The surface this binder covers is mostly helical, a mix of aromatic, aliphatic and charged side chains with loops along its edges. It belongs to a DUF4913 domain-containing protein from Actinomycetes. All structures here were computed, and every effect on binding comes from a calculation rather than an experiment.

Target sequence: MADEAREERVEENGEEAPEPVYGSVEEFVTQRFLPMYCRPEGGQFRWCAEWWRHPEAVSRFQAIWHAWEVLRWEPGTGMATWYRDYLDFQLPIILGDTGPFRECTSRRHQEPRPLPHVPAPEGWFDS

Starting minibinder, 94 residues: MTLLELLKEIKQAAKELYEDASDENDRRLFLLAINLAYNTAKVKDPGKKARLKAIIRAILGFFVLVANGDPTDGIYQEIVANANIQIAKEEAAQ

Here is the predicted structure of the unmutated complex.
Amino acid sequence: MADEAREERVEENGEEAPEPVYGSVEEFVTQRFLPMYCRPEGGQFRWCAEWWRHPEAVSRFQAIWHAWEVLRWEPGTGMATWYRDYLDFQLPIILGDTGPFRECTSRRHQEPRPLPHVPAPEGWFDS
Amino acid sequence: MTLLELLKEIKQAAKELYEDASDENDRRLFLLAINLAYNTAKVKDPGKKARLKAIIRAILGFFVLVANGDPTDGIYQEIVANANIQIAKEEAAQ
């Protein structure tokens, strides 16, 4: 039986938990977040169809995805924790009008600009 | 993998990620965190479950700080301390 063969292989690898549901942050965003997340366009909502070109957004979505994969195993309150402490915490930052998509529209990407920096004079931070 | 072995692997993976925030080190700790969460769901003792959840939550905070490029010293030390507490209990139980 196929089930018997699977059981032996799983035990040999020492991994008892299933693999992550999504293989990458891209899969998580496109297959779970975007289909679930419905907000009116316009107003204070800022999205970019090329979200993956924004390193800050990718980084924040990665943390959200990691927490989703972990917390979904916690009975009772795992998903409530994920919404409160990860998705709802990060999403106002990601979608806010001061966030990574602030210069974008849903249809048009604007390349993010790093914060400007002027080097400090030599020795400025020396004690 | 026993819970004892898993916790020791988590400490090592957390150390490696703390020292080098590479994608490979991030993924290693991530897979171990999933394993810990999966096994924690099966734990019946409320005290043990609470201690394991604390480790899980510290690891999730670590991922956020790593993703932001923020200092991770405090959260790393919290992971190690909480893992050591439970490791000692597992070793005592054999």

The binder met the target through its second and third helices. Each variant was built on the best design so far, called the template, and compared with it.

The first variant, p.Ala37Gly with p.Asn39Arg, scored above the starting design and became the template. Ala37 had rested against target Val70 and Trp73, which glycine only grazed, but binder Ala41 now reached Trp73 and Lys49 formed a salt bridge with target Glu74. Losing a methyl group may have let the helix settle closer. Arg39 also brought a positive charge near target Glu11 and Glu12, so either edit could have helped.

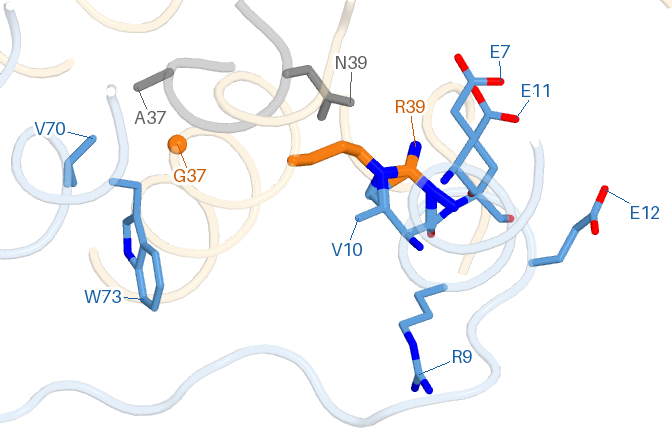
Binder edits p.Asn39Arg and p.Ala37Gly near target Glu11, Glu12, Val70 and Trp73, with old side chains gray, new ones orange and target residues blue. Only one of the repeated predictions is pictured each time, with dashes for its possible hydrogen bonds; only those that persist from model to model count as bonds in the text.

Combining p.Asp26Thr, p.Gly37Val and p.Leu60Trp gave a much weaker predicted binder, with no reliable docking arrangement. Leu60 had nestled among target Ala67, Val70, Leu71 and Tyr86, and Gly37 lay beside the same Val70. Enlarging both plausibly overcrowded this patch.

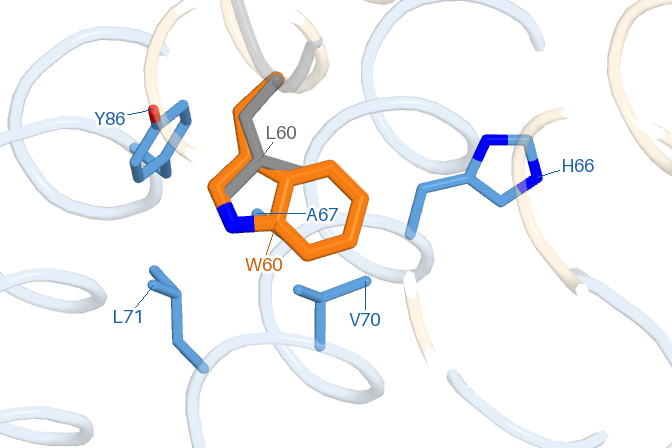
The p.Leu60Trp edit, overlaid on the template's pose, among target Ala67, Val70, Leu71 and Tyr86.

With p.Glu5Asp and p.Arg39Glu, the design scored below the template. Position 5 stayed clear of the target, whereas Glu39 put a negative charge near target Glu15, making repulsion the likely cause. The binder shifted, and its Ala67 lost a backbone hydrogen bond to target Ser59.

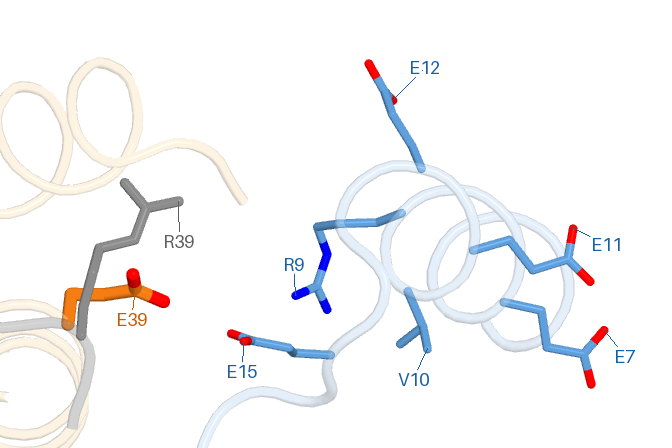
The p.Arg39Glu edit near target Glu11, Glu12 and Glu15.

A variant carrying p.Asn68Gln, p.Pro71Asp and p.Gly74Asp was expected to be a stronger binder, and all three edits were kept. Asn68 had lacked a steady partner, but glutamine, one methylene longer, hydrogen-bonded to target Arg60 and Gln90. That reach is a plausible explanation, although the two aspartates, which made no lasting contact, may have contributed indirectly.

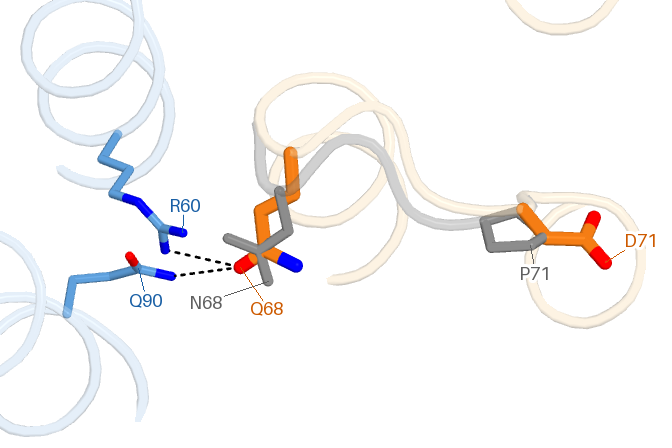
The p.Asn68Gln and p.Pro71Asp edits, with target Arg60 and Gln90.

The combination of p.Met1Ser, p.Lys42Gln and p.Leu60Phe scored far below this new template. Positions 1 and 42 were peripheral. Phe60 touched the same four target residues as leucine, yet binder Asp26 lost hydrogen bonds to target Gln62 and His66, and binder Phe30 left target Pro20. The larger ring may have pushed neighboring contacts apart.

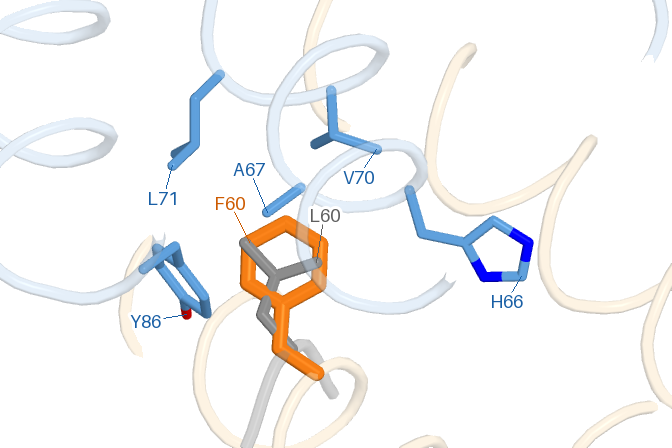
The p.Leu60Phe edit among target Ala67, Val70, Leu71 and Tyr86.

Pairing p.Lys42Glu with p.Val64Tyr weakened predicted binding. Val64 had leaned on target Tyr86. Tyrosine traded that nonpolar contact for a hydrogen bond to target Arg60, while binder Gln68 lost its bond to target Gln90. The trade seems to have been poor, though Glu42 also added negative charge on a helix facing an acidic loop.

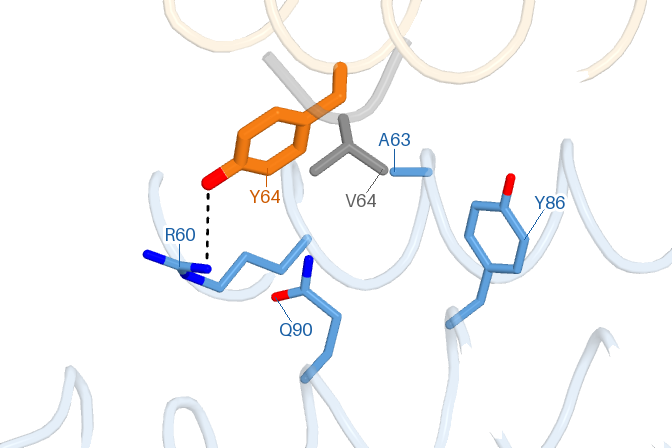
The p.Val64Tyr edit near target Arg60, Tyr86 and Gln90.

Together, p.Asp26Asn, p.Phe30Asn and p.Tyr38Trp scored level with the template, which stayed in place. Asn26 lost the aspartate's hydrogen bonds. Phe30 had spanned target Pro20, Trp65, His66 and Glu69, whereas asparagine held only His66, through packing and hydrogen bonds. Trp38, however, spread along the target loop from Glu15 to Pro18 while still touching Trp73, perhaps offsetting those losses.

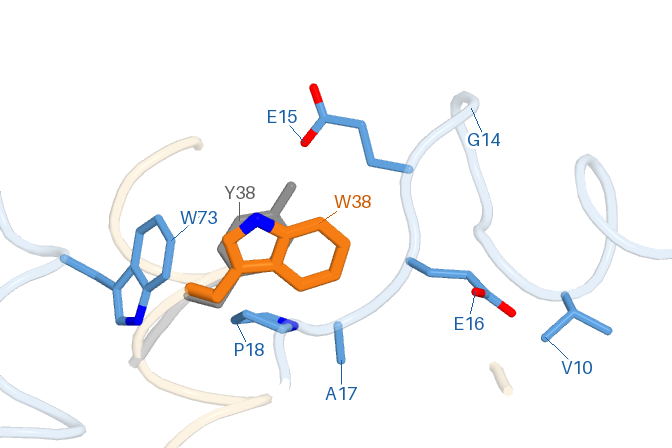
The p.Tyr38Trp edit beside target Glu15 to Pro18 and Trp73.

The edits p.Leu52Asn, p.Asn84Asp and p.Lys89Tyr left predicted binding about unchanged and were not retained. None of these positions held a steady target contact before or after.

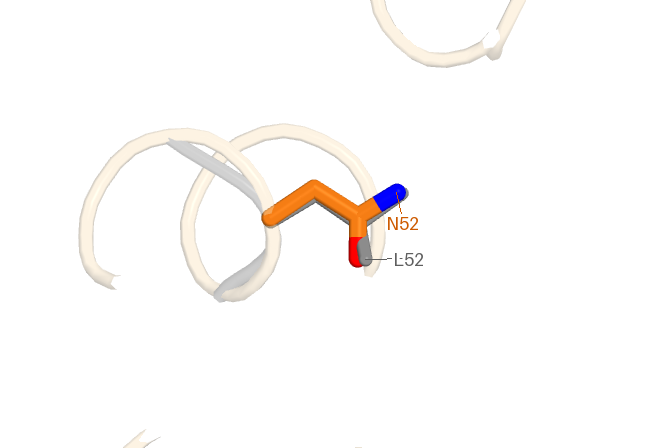
The p.Leu52Asn edit, with no target residue close enough to draw.

A weaker binder was expected from p.Arg27Ser, p.Ala33Thr and p.Lys49Ser. Thr33 pressed more fully on target Val70, and Ser27 gave up only a glancing contact. Ser49, though, could not pair with target Glu74, and binder Lys53 lost its salt bridge there too. Binder Arg57 picked one up, but apparently that did not replace two lysines.

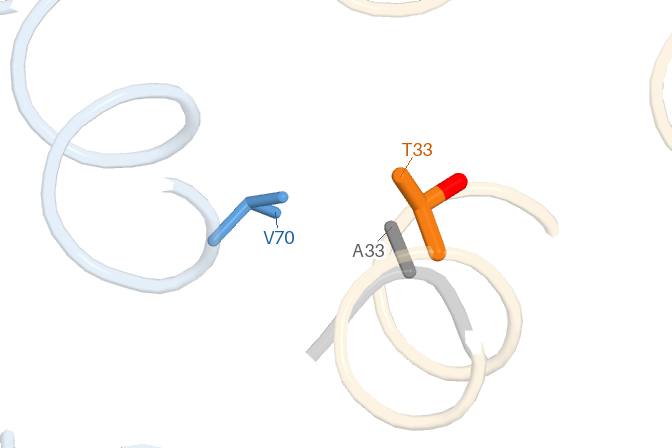
The p.Ala33Thr edit beside target Val70.

The variant with p.Phe30Asn and p.Arg39Gln scored below the template. Asn30 again bonded to target His66 while giving up the ring's wider coverage, and Gln39 removed a positive charge near target Glu15. Either loss could matter, and this time there was no Trp38 that might compensate.

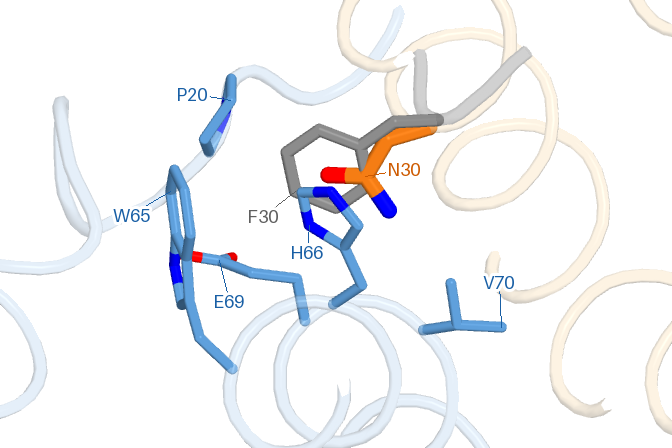
The p.Phe30Asn edit near target Pro20, Trp65, His66 and Glu69.

Introducing p.Lys53Asn, p.Phe63Arg and p.Gln68Asp sent the design far below the template. Asn53 lost the salt bridge to target Glu74, and the short Asp68 reached neither Arg60 nor Gln90 on the target. Arg63 replaced aromatic packing on target His66 with a hydrogen bond, while binder Asp26 lost its own bonds. With so much disturbed, no single edit can be blamed.

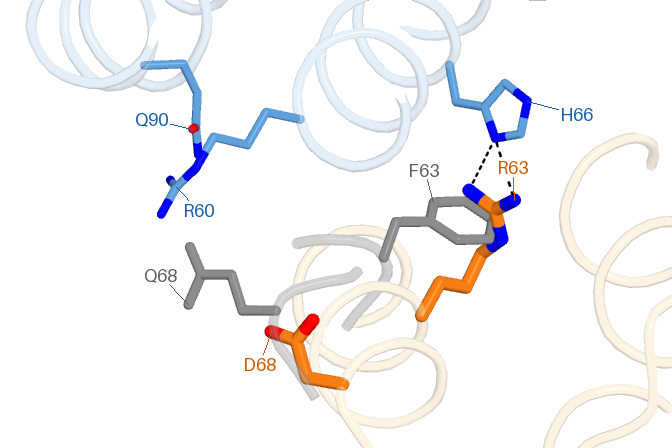
The p.Phe63Arg and p.Gln68Asp edits, with target Arg60, His66 and Gln90.

For p.Gly37Trp with p.Phe63Gln, the expectation was a much weaker binder, and no convincing complex emerged. There was probably no room for tryptophan where glycine had sat beside target Val70 and Trp73. Gln63 also removed the ring that had covered target His66.

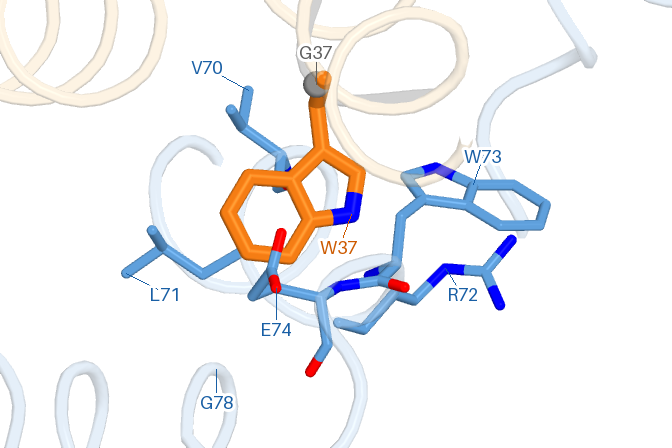
The p.Gly37Trp edit, overlaid on the template's pose, near target Val70, Trp73 and Glu74.

The trio p.Asn35Ala, p.Tyr38Ile and p.Ala41Met scored far below the template. Ala35 loosened a contact with target Ala17, and Ile38 kept target Pro18 and Trp73 but lost Gly14. Met41 extended past Trp73 to target Pro75, while the salt bridge from binder Lys49 to target Glu74 disappeared. Methionine's bulk may have displaced that pairing, and isoleucine lacked tyrosine's flat surface.

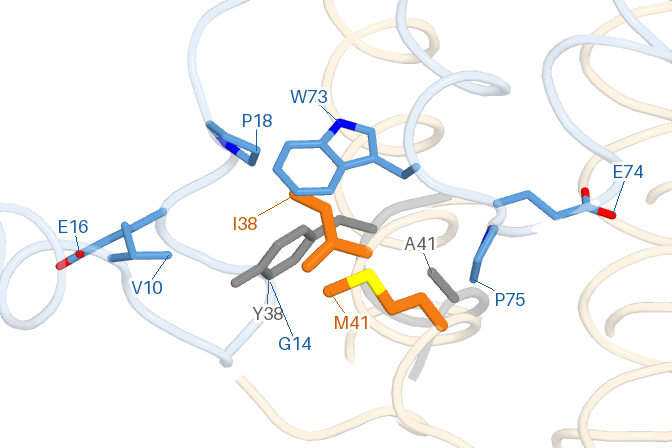
The p.Tyr38Ile and p.Ala41Met edits near target Pro18, Trp73, Glu74 and Pro75.

With p.Ile34Met and p.Gln68Thr, predicted binding was much the same, so the template was kept. Met34 preserved isoleucine's contacts with target Pro20 and Glu69, exchanging Pro18 for Glu19. Thr68 lost both of glutamine's hydrogen bonds, suggesting that they were dispensable or offset elsewhere, perhaps by binder Tyr38 newly touching target Ala17.

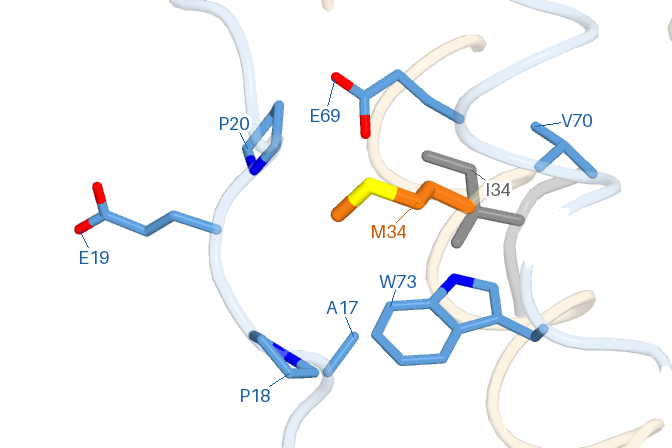
The p.Ile34Met edit near target Pro18, Glu19, Pro20 and Glu69.

A design bearing p.Leu17Tyr, p.Phe62Val and p.Asn84Asp scored above the template and replaced it. None of the three positions steadily touched the target before or after, so the contacts do not explain the gain.

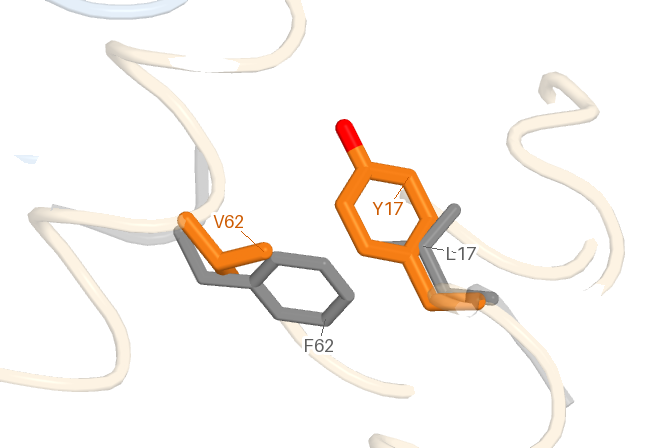
The p.Leu17Tyr and p.Phe62Val edits, with no target residue close enough to draw.

The edits p.Phe30Arg, p.Leu31Ile and p.Leu60Lys were expected to give a far weaker binder, and the complex could not be modelled with confidence. Leu31 had touched target Pro20, and isoleucine was a conservative replacement. The likelier problem was putting charges at binder positions 30 and 60, where nonpolar side chains had each covered four target residues.

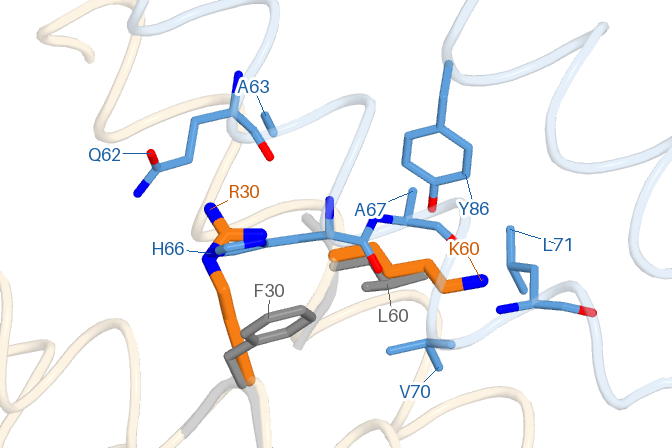
The p.Leu60Lys and p.Phe30Arg edits, overlaid on the template's pose, near target His66, Val70, Leu71 and Tyr86.

Combining p.Ala33Trp, p.Ala41Asn and p.Ala67Thr gave a design that scored far below the template and had no dependable binding pose. The three alanines had faced target Val70, Trp73 and Ser59, respectively, with binder Ala67 close enough for a backbone hydrogen bond. Larger side chains probably blocked this close approach.

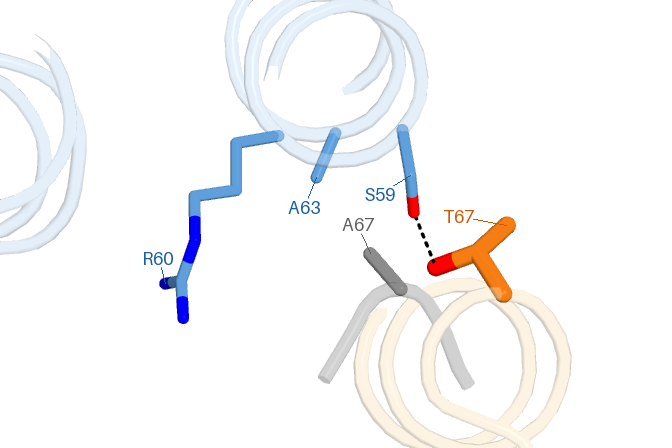
The p.Ala67Thr edit near target Ser59, Arg60 and Ala63.

The best design overall carried p.Leu17Tyr, p.Ala37Gly, p.Asn39Arg, p.Phe62Val, p.Asn68Gln, p.Pro71Asp, p.Gly74Asp and p.Asn84Asp. It was expected to be a much stronger binder than the starting design, and its interface was modelled with confidence.

Final sequence: MTLLELLKEIKQAAKEYYEDASDENDRRLFLLAINLGYRTAKVKDPGKKARLKAIIRAILGVFVLVAQGDDTDDIYQEIVANADIQIAKEEAAQ

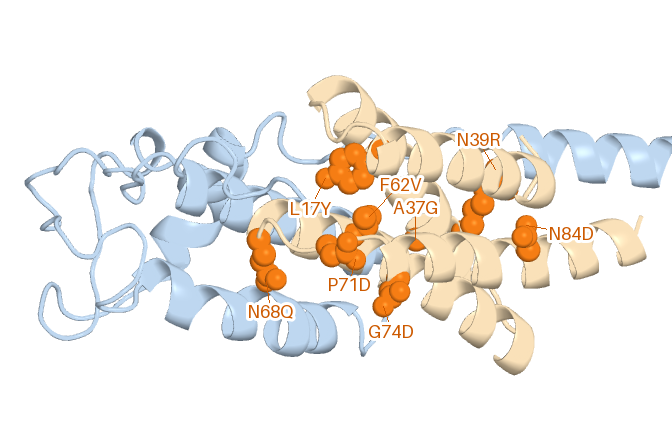
The final complex, with the target pale blue, the binder pale orange and side chains that differ from the start as orange spheres.

For this target, the predictions favor a snug nonpolar core, though every edit was tested alongside others. On the binder, that means Leu60 against target Ala67, Val70, Leu71 and Tyr86, Val64 on target Tyr86, and aliphatic residues at 31 and 34 over target Pro20. Aromatic rings suit binder positions 30 and 63 around target His66, and position 38 by target Pro18 and Trp73. Binder positions 33, 37, 41 and 67 fared best when small.

At the rim, the predictions favor binder Lys49 and Lys53 for target Glu74, and Arg39 facing the acidic loop. Binder Asp26 and Gln68 offer hydrogen bonds to target His66 and Gln90, although each was replaced in a variant that scored level. They disfavor bulk at the small positions, aromatic or charged residues at binder position 60, negative charge near target Glu15, and giving up broad packing for a single hydrogen bond.